Antibody Fv design against a TfoX/Sxy family protein

The site on this TfoX/Sxy family protein from Microbulbifer posed a mixed chemical problem. Its strands and loops placed methionines and aromatic rings among many basic side chains, so a binder had to cover nonpolar surface without stranding nearby charges away from water. All structures and outcomes described here were computational predictions, untested by experiment.

Target sequence, possibly one domain of the protein: MSSEEELLSRVRKAFSQVPNVTERRMFGSMGFLVNGNLCIGCRPERIMCRIDPELHDKAIAQNGCRTVVMRGHEYRGWVYVDADSVRTQHSLKRWIDQALSYVESLPPKER

Starting Fv: VH: EVQLVESGGGLVQPGGSLRLSCAASGFTIDDVIVSWVRQAPGKGLEWVASISLYIDITDYADSVKGRFTISADTSKNTAYLQMNSLRAEDTAVYYCARETYPKSALDLWGQGTLVTVSS VL: DIQMTQSPSSLSASVGDRVTITCRASQDVRYYLAWYQQKPGKAPKLLIYSATTLRSGVPSRFSGSGSGTDFTLTISSLQPEDFATYYCQQSKSRTLTFGQGTKVEIK

Predicted starting complex, target first:
């Protein structure tokens, strides 16, 4: 454990200065909710980011970023980012900040 | 035991409102898609609305858009269907059902609650 | 919306018969197709998901086949308890749609 930093602990660090964040286990992932809206879903191998749908095509043009697909349906504004594409804390925070920028603009949700 | 239980059905006049509840036990609704499916007397199954709490998305059939609202309260493990501007053609047994992610099929159904819209 | 058309609308068969019900989608739904059984006064029950996968606890006389637009539910040896209405349903799109149903009557 001390020789490896888990992706989850790195995501927690990135949220440490963000107000109104709650963690919730969801669908085998650790969910990070901002004002009750899911912002990041974290598994060891990737994060799921909720981003501005207008920026979706730009996001998936980057290596290791792909559209979330469920039942063969693509969900615009939702992307997976592979852990291998965010090896540095800087690169991880860039993705998290993009998601935060969008999610903070949403109406608060009670959960 | 894993189950869904609907409640809130009844008799209502055209133009009226009802709220249906779908209480889940034995699993959390955060991890599934909850759908409402209705069946008019002697007719087939018609999907009405779905909510995915995992990706925070709702979907509606064209016949109910603007009149019905699906929602959930995760602290009560319960989904809701708010039905406004009810019409005679909304008369049906309303089922709630869950869809789990790899199956993409409605693998658990409640027993249904009857909504009758009549003058 | 993706339209689902079942054939036939109803059928009568004897115990032991092989029964085949077809379902056609108006667009490609890949394998996102389920079959349900509904008995009078009861909620529907999932039989088959992903076009061909039999749900645990469903008798092996039930099977599903097909992909894309053409799907078939088969009951290899009809039993008295199989009197019911059967529905197909696609989940490829966000707007779910069911076939109109096939009523199976036992002679």
């Amino acid at each position: 454990m001390s020789s490896e930093e888990e992706l989850l602990s790195r995501v927690r660090k990135a949220f440490s200065q963000v107000p109104n964040v709650t963690e919730r286990r969801m669908f085998g992932s650790m969910g990070f909710l901002v004002n009750g809206n899911l912002c990041i879903g974290c598994r060891p191998e990737r994060i799921m980011c909720r981003i501005d749908p207008e920026l979706h095509d730009k996001a998936i043009a980057q290596n290791g970023c792909r559209t979330v697909v469920m039942r063969g349906h693509e969900y615009r504004g939702w992307v997976y980012v592979d852990a291998d594409s965010v090896r540095t804390q800087h690169s991880l925070k860039r993705w998290i900040d993009q998601a935060l920028s969008y999610v903070e603009s949403l109406p608060p949700k009670e959960r | 035991e894993v189950q869904l239980v609907e409640s809130g059905g009844g008799l209502v006049q055209p133009g009226g409102s009802l709220r249906l509840s779908c209480a889940a036990s034995g699993f959390t609704i955060d991890d599934v898609i909850v759908s409402w499916v209705r069946q008019a007397p002697g007719k087939g199954l018609e999907w009405v609305a779905s909510i995915s709490l995992y990706i925070d998305i709702t979907d509606y059939a064209d016949s109910v858009k603007g009149r019905f609202t699906i929602s959930a309260d995760t602290s009560k493990n319960t989904a809701y269907l708010q039905m406004n501007s009810l019409r005679a053609e909304d008369t049906a047994v309303y089922y709630c059902a869950r869809e789990t992610y790899p199956k993409s099929a409605l693998d658990l159904w409640g027993q249904g609650t009857l909504v009758t819209v009549s003058s | 919306d993706i339209q689902m058309t079942q054939s036939p609308s109803s059928l009568s068969a004897s115990v032991g018969d092989r029964v085949t019900i077809t379902c056609r989608a108006s667009q490609d739904v890949r394998y996102y197709l389920a079959w349900y059984q509904q008995k009078p006064g009861k909620a529907p029950k999932l039989l088959i998901y992903s076009a061909t996968t039999l749900r645990s606890g469903v008798p092996s006389r039930f099977s599903g086949s097909g992909s894309g637009t053409d799907f078939t539910l088969t009951i290899s040896s009809l039993q008295p308890e199989d009197f019911a209405t059967y529905y197909c349903q696609q989940s490829k799109s966000r707007t779910l749609t069911f076939g109109q149903g096939t009523k199976v009557e036992i002679k």

Numbering runs sequentially along each chain, and residues without a heavy-chain or light-chain label belong to the target. Initially, heavy-chain Y54, I55, I57 and Y101 covered a patch formed by M26, F27, M48, M70, Y75 and W78. Heavy-chain D30 paired with R24, heavy-chain D56 with R50, K109 and R111, and heavy-chain E99 with R71. The light chain met the loop from R71 to H73. Each variant was built on and compared with the reference, the best design up to that point.

1. With I to W at heavy-chain position 55, the modelled interface deteriorated. The isoleucine had rested against M70, Y75 and W78, whereas the variant could not be placed reliably on the target. The indole was probably too bulky for that space.

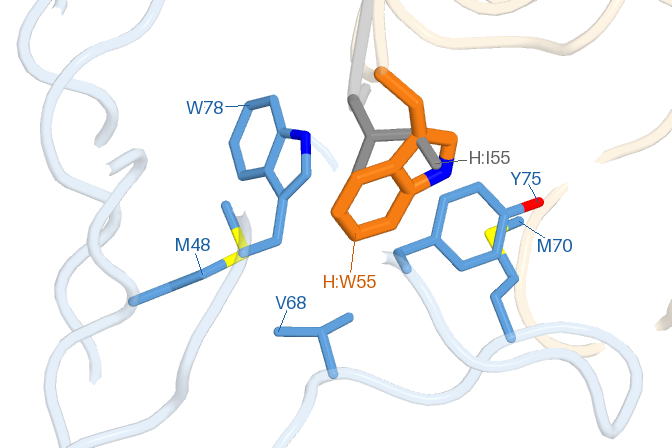
Heavy-chain I to W at position 55 near M70, Y75 and W78, with the old side chain gray, the new one orange and target residues blue. Each close-up shows one of several predicted models, with close polar atoms joined by dashes; the description keeps to bonds found in a majority of the models.

2. S to R at light-chain position 91 was predicted to destabilize the complex severely. The serine had only grazed R71, and no dependable binding geometry emerged for the variant. A long cation beside R71 plausibly brought both crowding and repulsion.

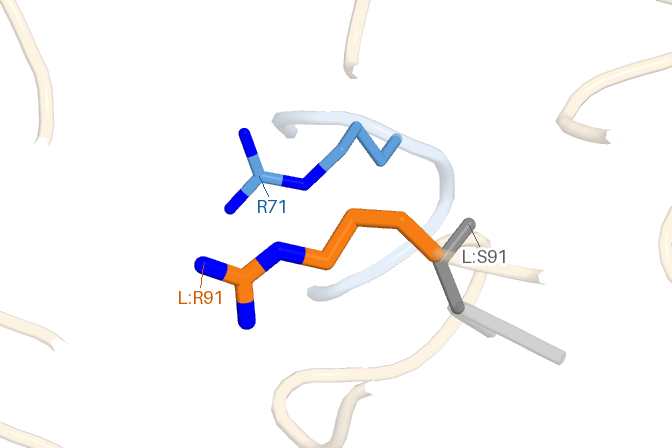
Light-chain S to R at position 91 beside R71.

3. Combining heavy-chain D to T at position 30 and I to F at position 33 with light-chain Y to R at position 32 made the modelled interface deteriorate. The mutations removed the acid paired with R24, added bulk near R71 and replaced a ring lying against R71 and G72 with a cation. The arrangement became uncertain, and no single cause could be identified.

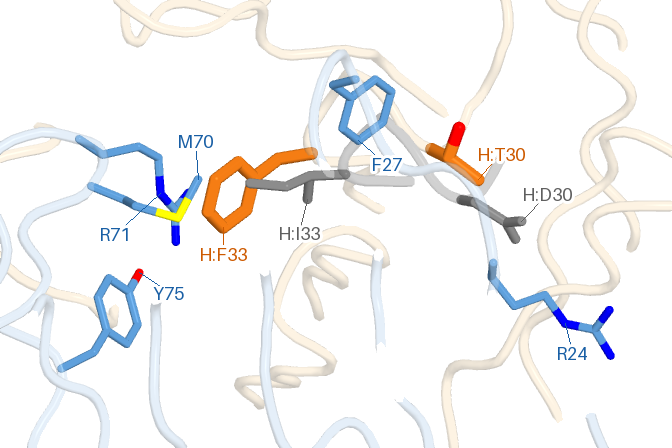
Heavy-chain D to T at position 30 and I to F at position 33, with R24, F27 and R71.

4. Heavy-chain D to S at position 56 and Y to K at position 101, with light-chain Y to L at position 32, were predicted to destabilize the complex greatly. No reliable model resulted. Gone were the acid serving R50, K109 and R111 and the rings covering F27, M70, R71 and G72, while the added positive charge probably suited this basic surface poorly.

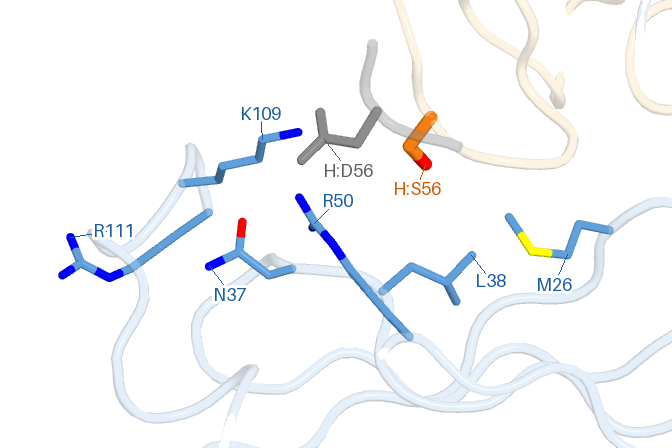
Heavy-chain D to S at position 56, with R50, K109 and R111.

5. The modelled interface deteriorated sharply under heavy-chain I to L at position 33 and Y to E at position 54, together with light-chain R to Q at position 94. The binder's placement was unresolved. Substituting a charge for the ring that contacted M26, F27, M48 and M70 was a plausible cause, although the changes near R71 and H73 may have contributed.

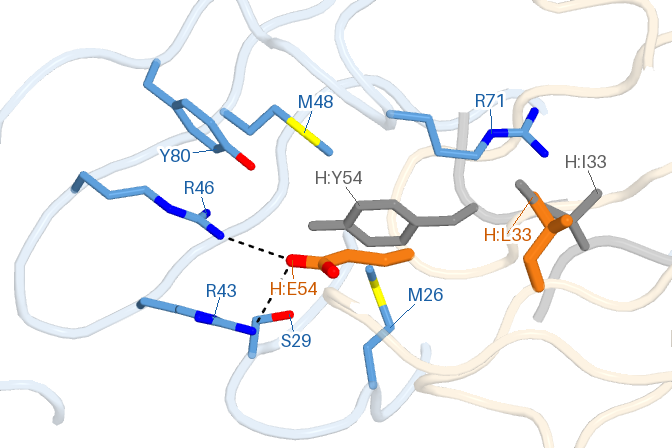
Heavy-chain Y to E at position 54 and I to L at position 33, with M26, M48 and R71.

6. S to F at heavy-chain position 52 was predicted to stabilize the complex, and this variant became the reference. The serine had made no lasting contact, whereas the phenyl ring lay against F27 and M70, apparently filling unused nonpolar space. Heavy-chain I55 lost contact with M70, but heavy-chain D30 reached M26 and light-chain S91 gained a backbone hydrogen bond to R71.

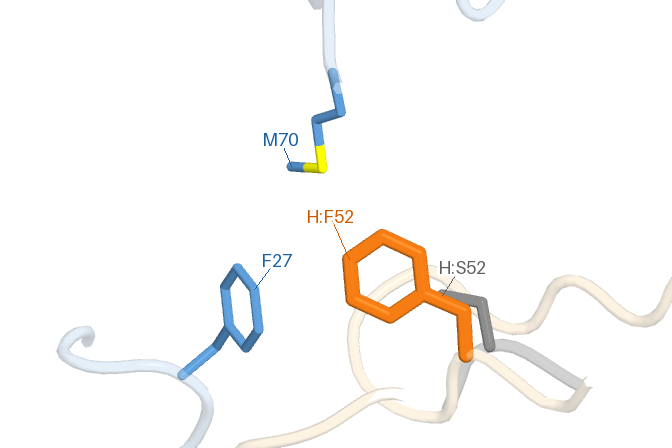
Heavy-chain S to F at position 52, with F27 and M70.

7. When heavy-chain D to S at position 30 accompanied light-chain Y to N at position 32, the modelled interface deteriorated. The serine gave up the salt bridge to R24, and the asparagine no longer covered R71. Heavy-chain S104 and light-chain S91 also lost contacts with R71. Either shortened side chain could have been responsible.

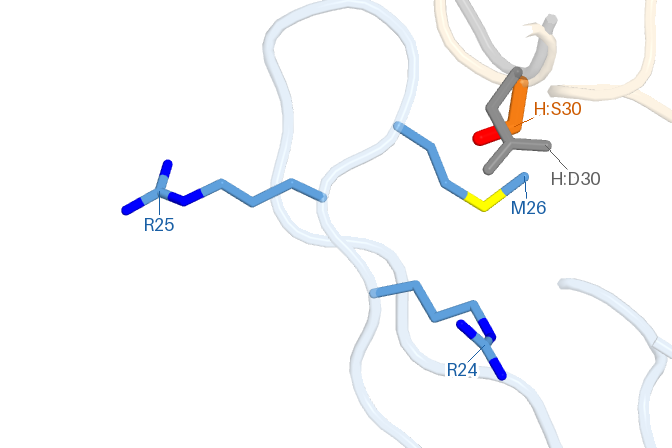
Heavy-chain D to S at position 30, with R24, R25 and M26.

8. With heavy-chain I to L at position 55 and light-chain S to G at position 93, the modelled interface improved, and both mutations were carried forward. Leucine retained the contacts with M48, Y75 and W78. Where serine had only brushed R71, the glycine backbone hydrogen-bonded to it, as did that of light-chain R94. Glycine's flexibility may have allowed a closer approach, although neither mutation was tested alone.

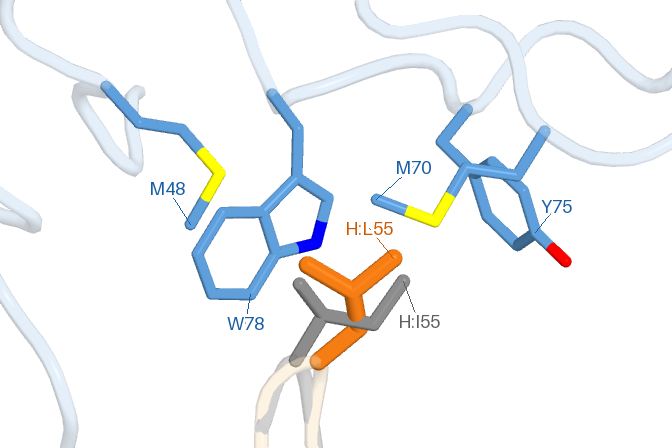
Heavy-chain I to L at position 55, with M48, M70, Y75 and W78.

9. Heavy-chain L to E at position 53 and S to K at position 104 were predicted to destabilize the complex. The glutamate gained a salt bridge to K109, but the lysine placed a like charge against R71. Heavy-chain D30 lost contacts with R24 and F27, and heavy-chain Y101 left M70. The new ion pair apparently could not compensate.

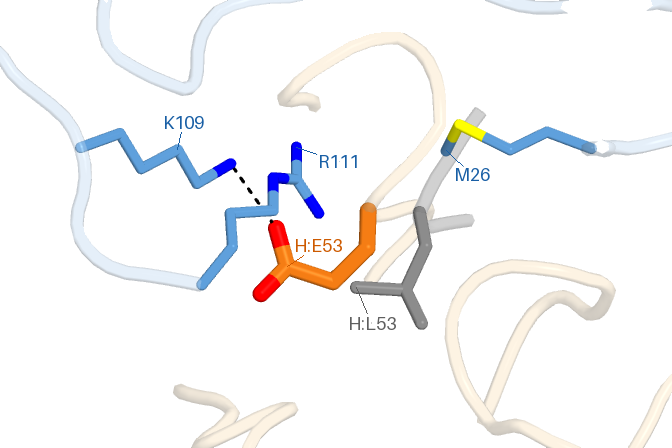
Heavy-chain L to E at position 53, with M26, K109 and R111.

10. After T to E at light-chain position 95, the modelled interface deteriorated. The threonine had been marginally in contact with R71, yet the glutamate found no steady partner. The backbone hydrogen bond from light-chain R94 to R71 disappeared, suggesting a disturbed loop.

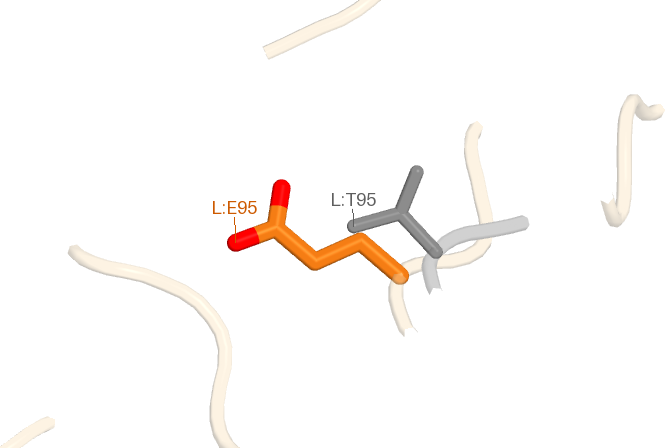
Light-chain T to E at position 95, with no target residue close enough to be drawn.

11. Heavy-chain V to Y at position 32 and E to R at position 99 were predicted to destabilize the complex strongly. The variant had no dependable binding geometry. Reversing the charge that paired with R71 was the likelier cause, though added bulk near F27 could not be excluded.

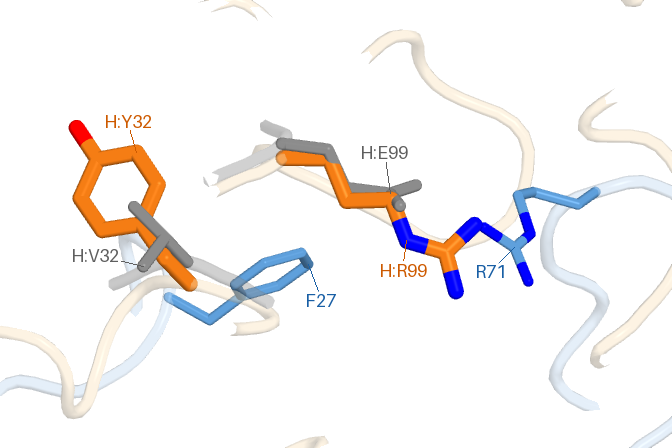
Heavy-chain E to R at position 99 and V to Y at position 32, laid onto the earlier design's pose, with F27 and R71.

12. The modelled interface deteriorated markedly with R to W at light-chain position 94. The arginine had contacted H73 and Y75 while its backbone hydrogen-bonded to R71. Tryptophan kept only the Y75 contact, and light-chain S91 no longer rested against R71. The rigid ring probably fitted this loop less well than a long, flexible side chain.

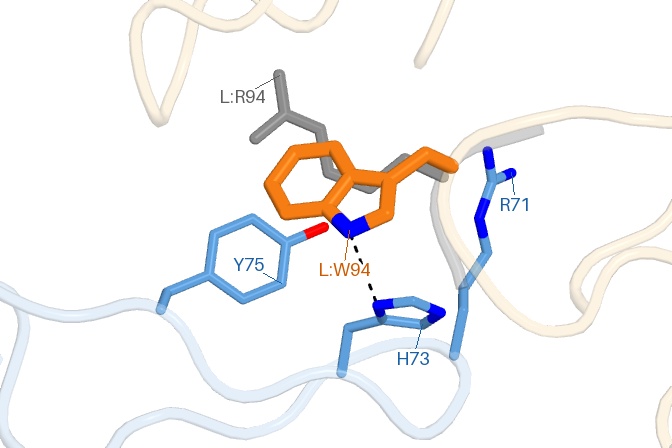
Light-chain R to W at position 94, with R71, H73 and Y75.

13. Light-chain S to A at position 91 and G to F at position 93 were predicted to destabilize the complex substantially. Alanine kept its backbone hydrogen bond to R71 but lost the close packing. The hydrogen bonds to R71 from light-chain positions 93 and 94 vanished, consistent with a need for glycine, although that mutation was not isolated.

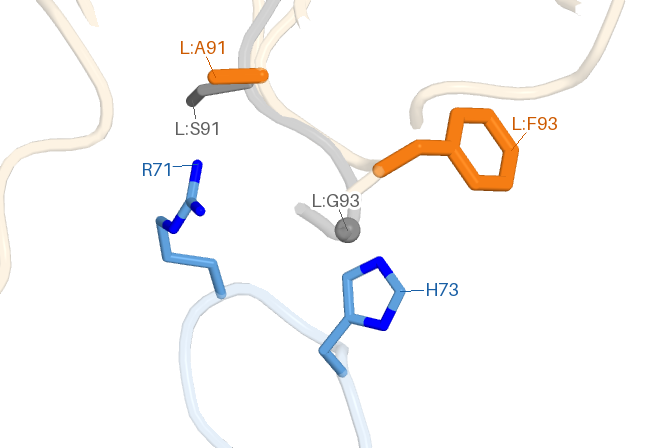
Light-chain G to F at position 93 and S to A at position 91, with R71 and H73.

14. Y to E at heavy-chain position 101 made the modelled interface improve and gave the next reference. The tyrosine had covered F27 and M70. Glutamate relinquished M70 but stayed against F27 and formed a salt bridge with R43. It seemed to suit the border between nonpolar and basic surface, offering methylenes to one and a carboxylate to the other.

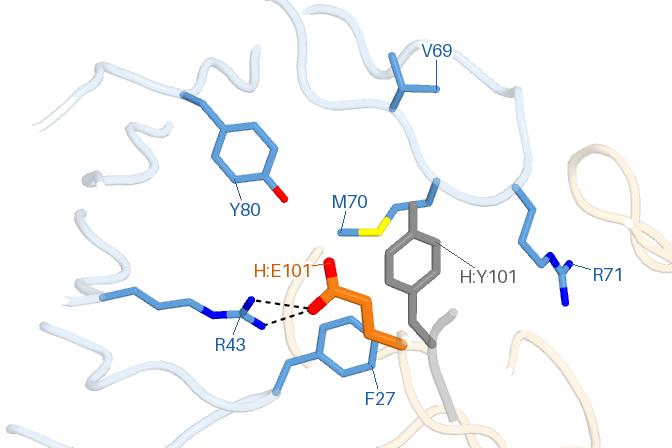
Heavy-chain Y to E at position 101, with F27, R43 and M70.

15. Heavy-chain I to V at position 57 and P to S at position 102, with light-chain K to Y at position 92, were predicted to stabilize the complex, and all were retained. Valine still met Y75, and heavy-chain position 102 remained out of contact. The tyrosine lay against R71 and G72, where lysine had only skimmed R71. Light-chain R94 gained a hydrogen bond to H73, while light-chain Y32 lost one to G72. Exchanging a cation for a ring beside R71 was a plausible but unisolated source of the gain.

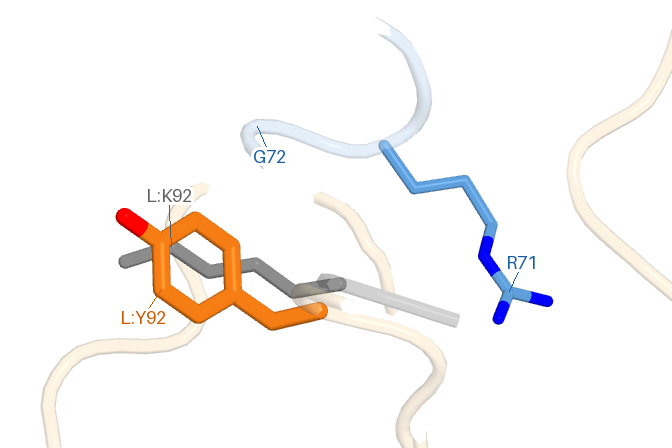
Light-chain K to Y at position 92, with R71 and G72.

16. Under heavy-chain D to M at position 30, V to I at position 32 and Y to S at position 54, the modelled interface deteriorated greatly. Methionine kept contact with M26 but lost the R24 salt bridge, and isoleucine made no stable contact. The tyrosine had spanned M26, F27, L38 and M48 and hydrogen-bonded to S29, so the much smaller serine probably left a cavity.

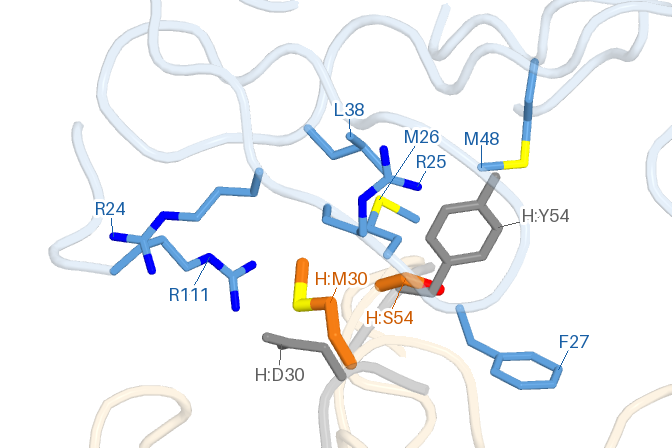
Heavy-chain Y to S at position 54 and D to M at position 30, with R24, M26, F27, L38 and M48.

17. Heavy-chain D to T at position 31 and V to E at position 32, with light-chain S to E at position 91, were predicted to destabilize the complex severely. Threonine touched M26 and F27 but lost the hydrogen bond to the F27 backbone, and the heavy-chain glutamate found no partner. The light-chain glutamate traded a backbone hydrogen bond to R71 for a salt bridge, which apparently did not offset the losses around F27.

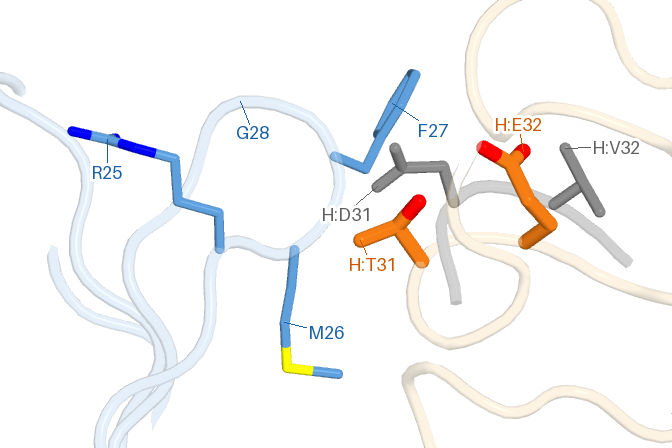
Heavy-chain D to T at position 31 and V to E at position 32, with M26, F27 and G28.

18. R to Y at light-chain position 30 left the modelled interface essentially unchanged, and the reference was kept. The arginine had scarcely reached G72 and the tyrosine made no persistent contact, suggesting a peripheral position.

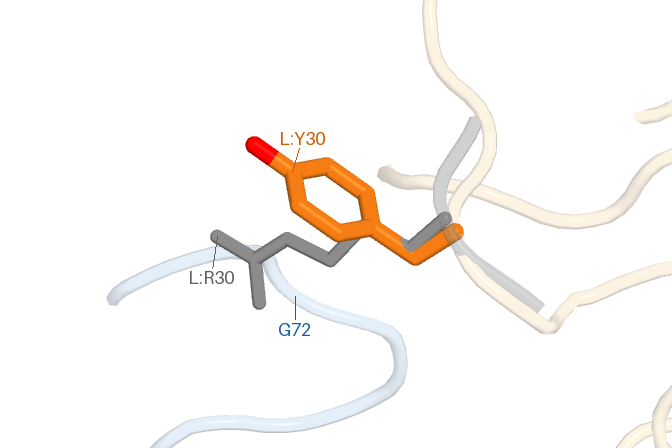
Light-chain R to Y at position 30 near G72.

The best design overall was variant 15, which also carried the mutations of variants 6, 8 and 14. Its interface was modelled confidently and was predicted to be far better than the starting one.

Final Fv: VH: EVQLVESGGGLVQPGGSLRLSCAASGFTIDDVIVSWVRQAPGKGLEWVASIFLYLDVTDYADSVKGRFTISADTSKNTAYLQMNSLRAEDTAVYYCARETESKSALDLWGQGTLVTVSS VL: DIQMTQSPSSLSASVGDRVTITCRASQDVRYYLAWYQQKPGKAPKLLIYSATTLRSGVPSRFSGSGSGTDFTLTISSLQPEDFATYYCQQSYGRTLTFGQGTKVEIK

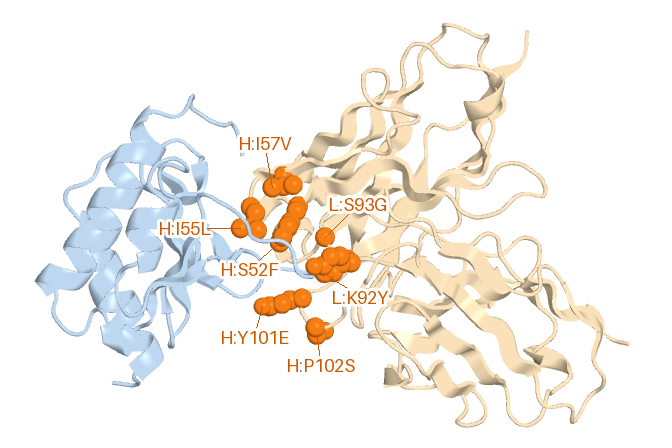
The final complex, with the target pale blue, the binder pale orange and side chains that differ from the start as orange spheres.

On the nonpolar patch from M26 and F27 to Y75 and W78, the predictions favored aromatic rings at heavy-chain positions 52 and 54, with moderate aliphatic side chains at 55 and 57. Around it they favored acids at heavy-chain positions 30, 56, 99 and 101, facing R24, the R50 and K109 pair, R71 and R43 respectively, and an aspartate at 31 for the F27 backbone. R71 was best enclosed by light-chain Y32 and Y92, small residues at light-chain positions 91 and 93, and the backbone of light-chain R94, whose side chain met H73 and Y75. Several of these preferences rested on combined mutations. The predictions disfavored new cations near R71, tryptophan at heavy-chain position 55 or light-chain position 94, and extra acids gained at the expense of existing packing and backbone hydrogen bonds.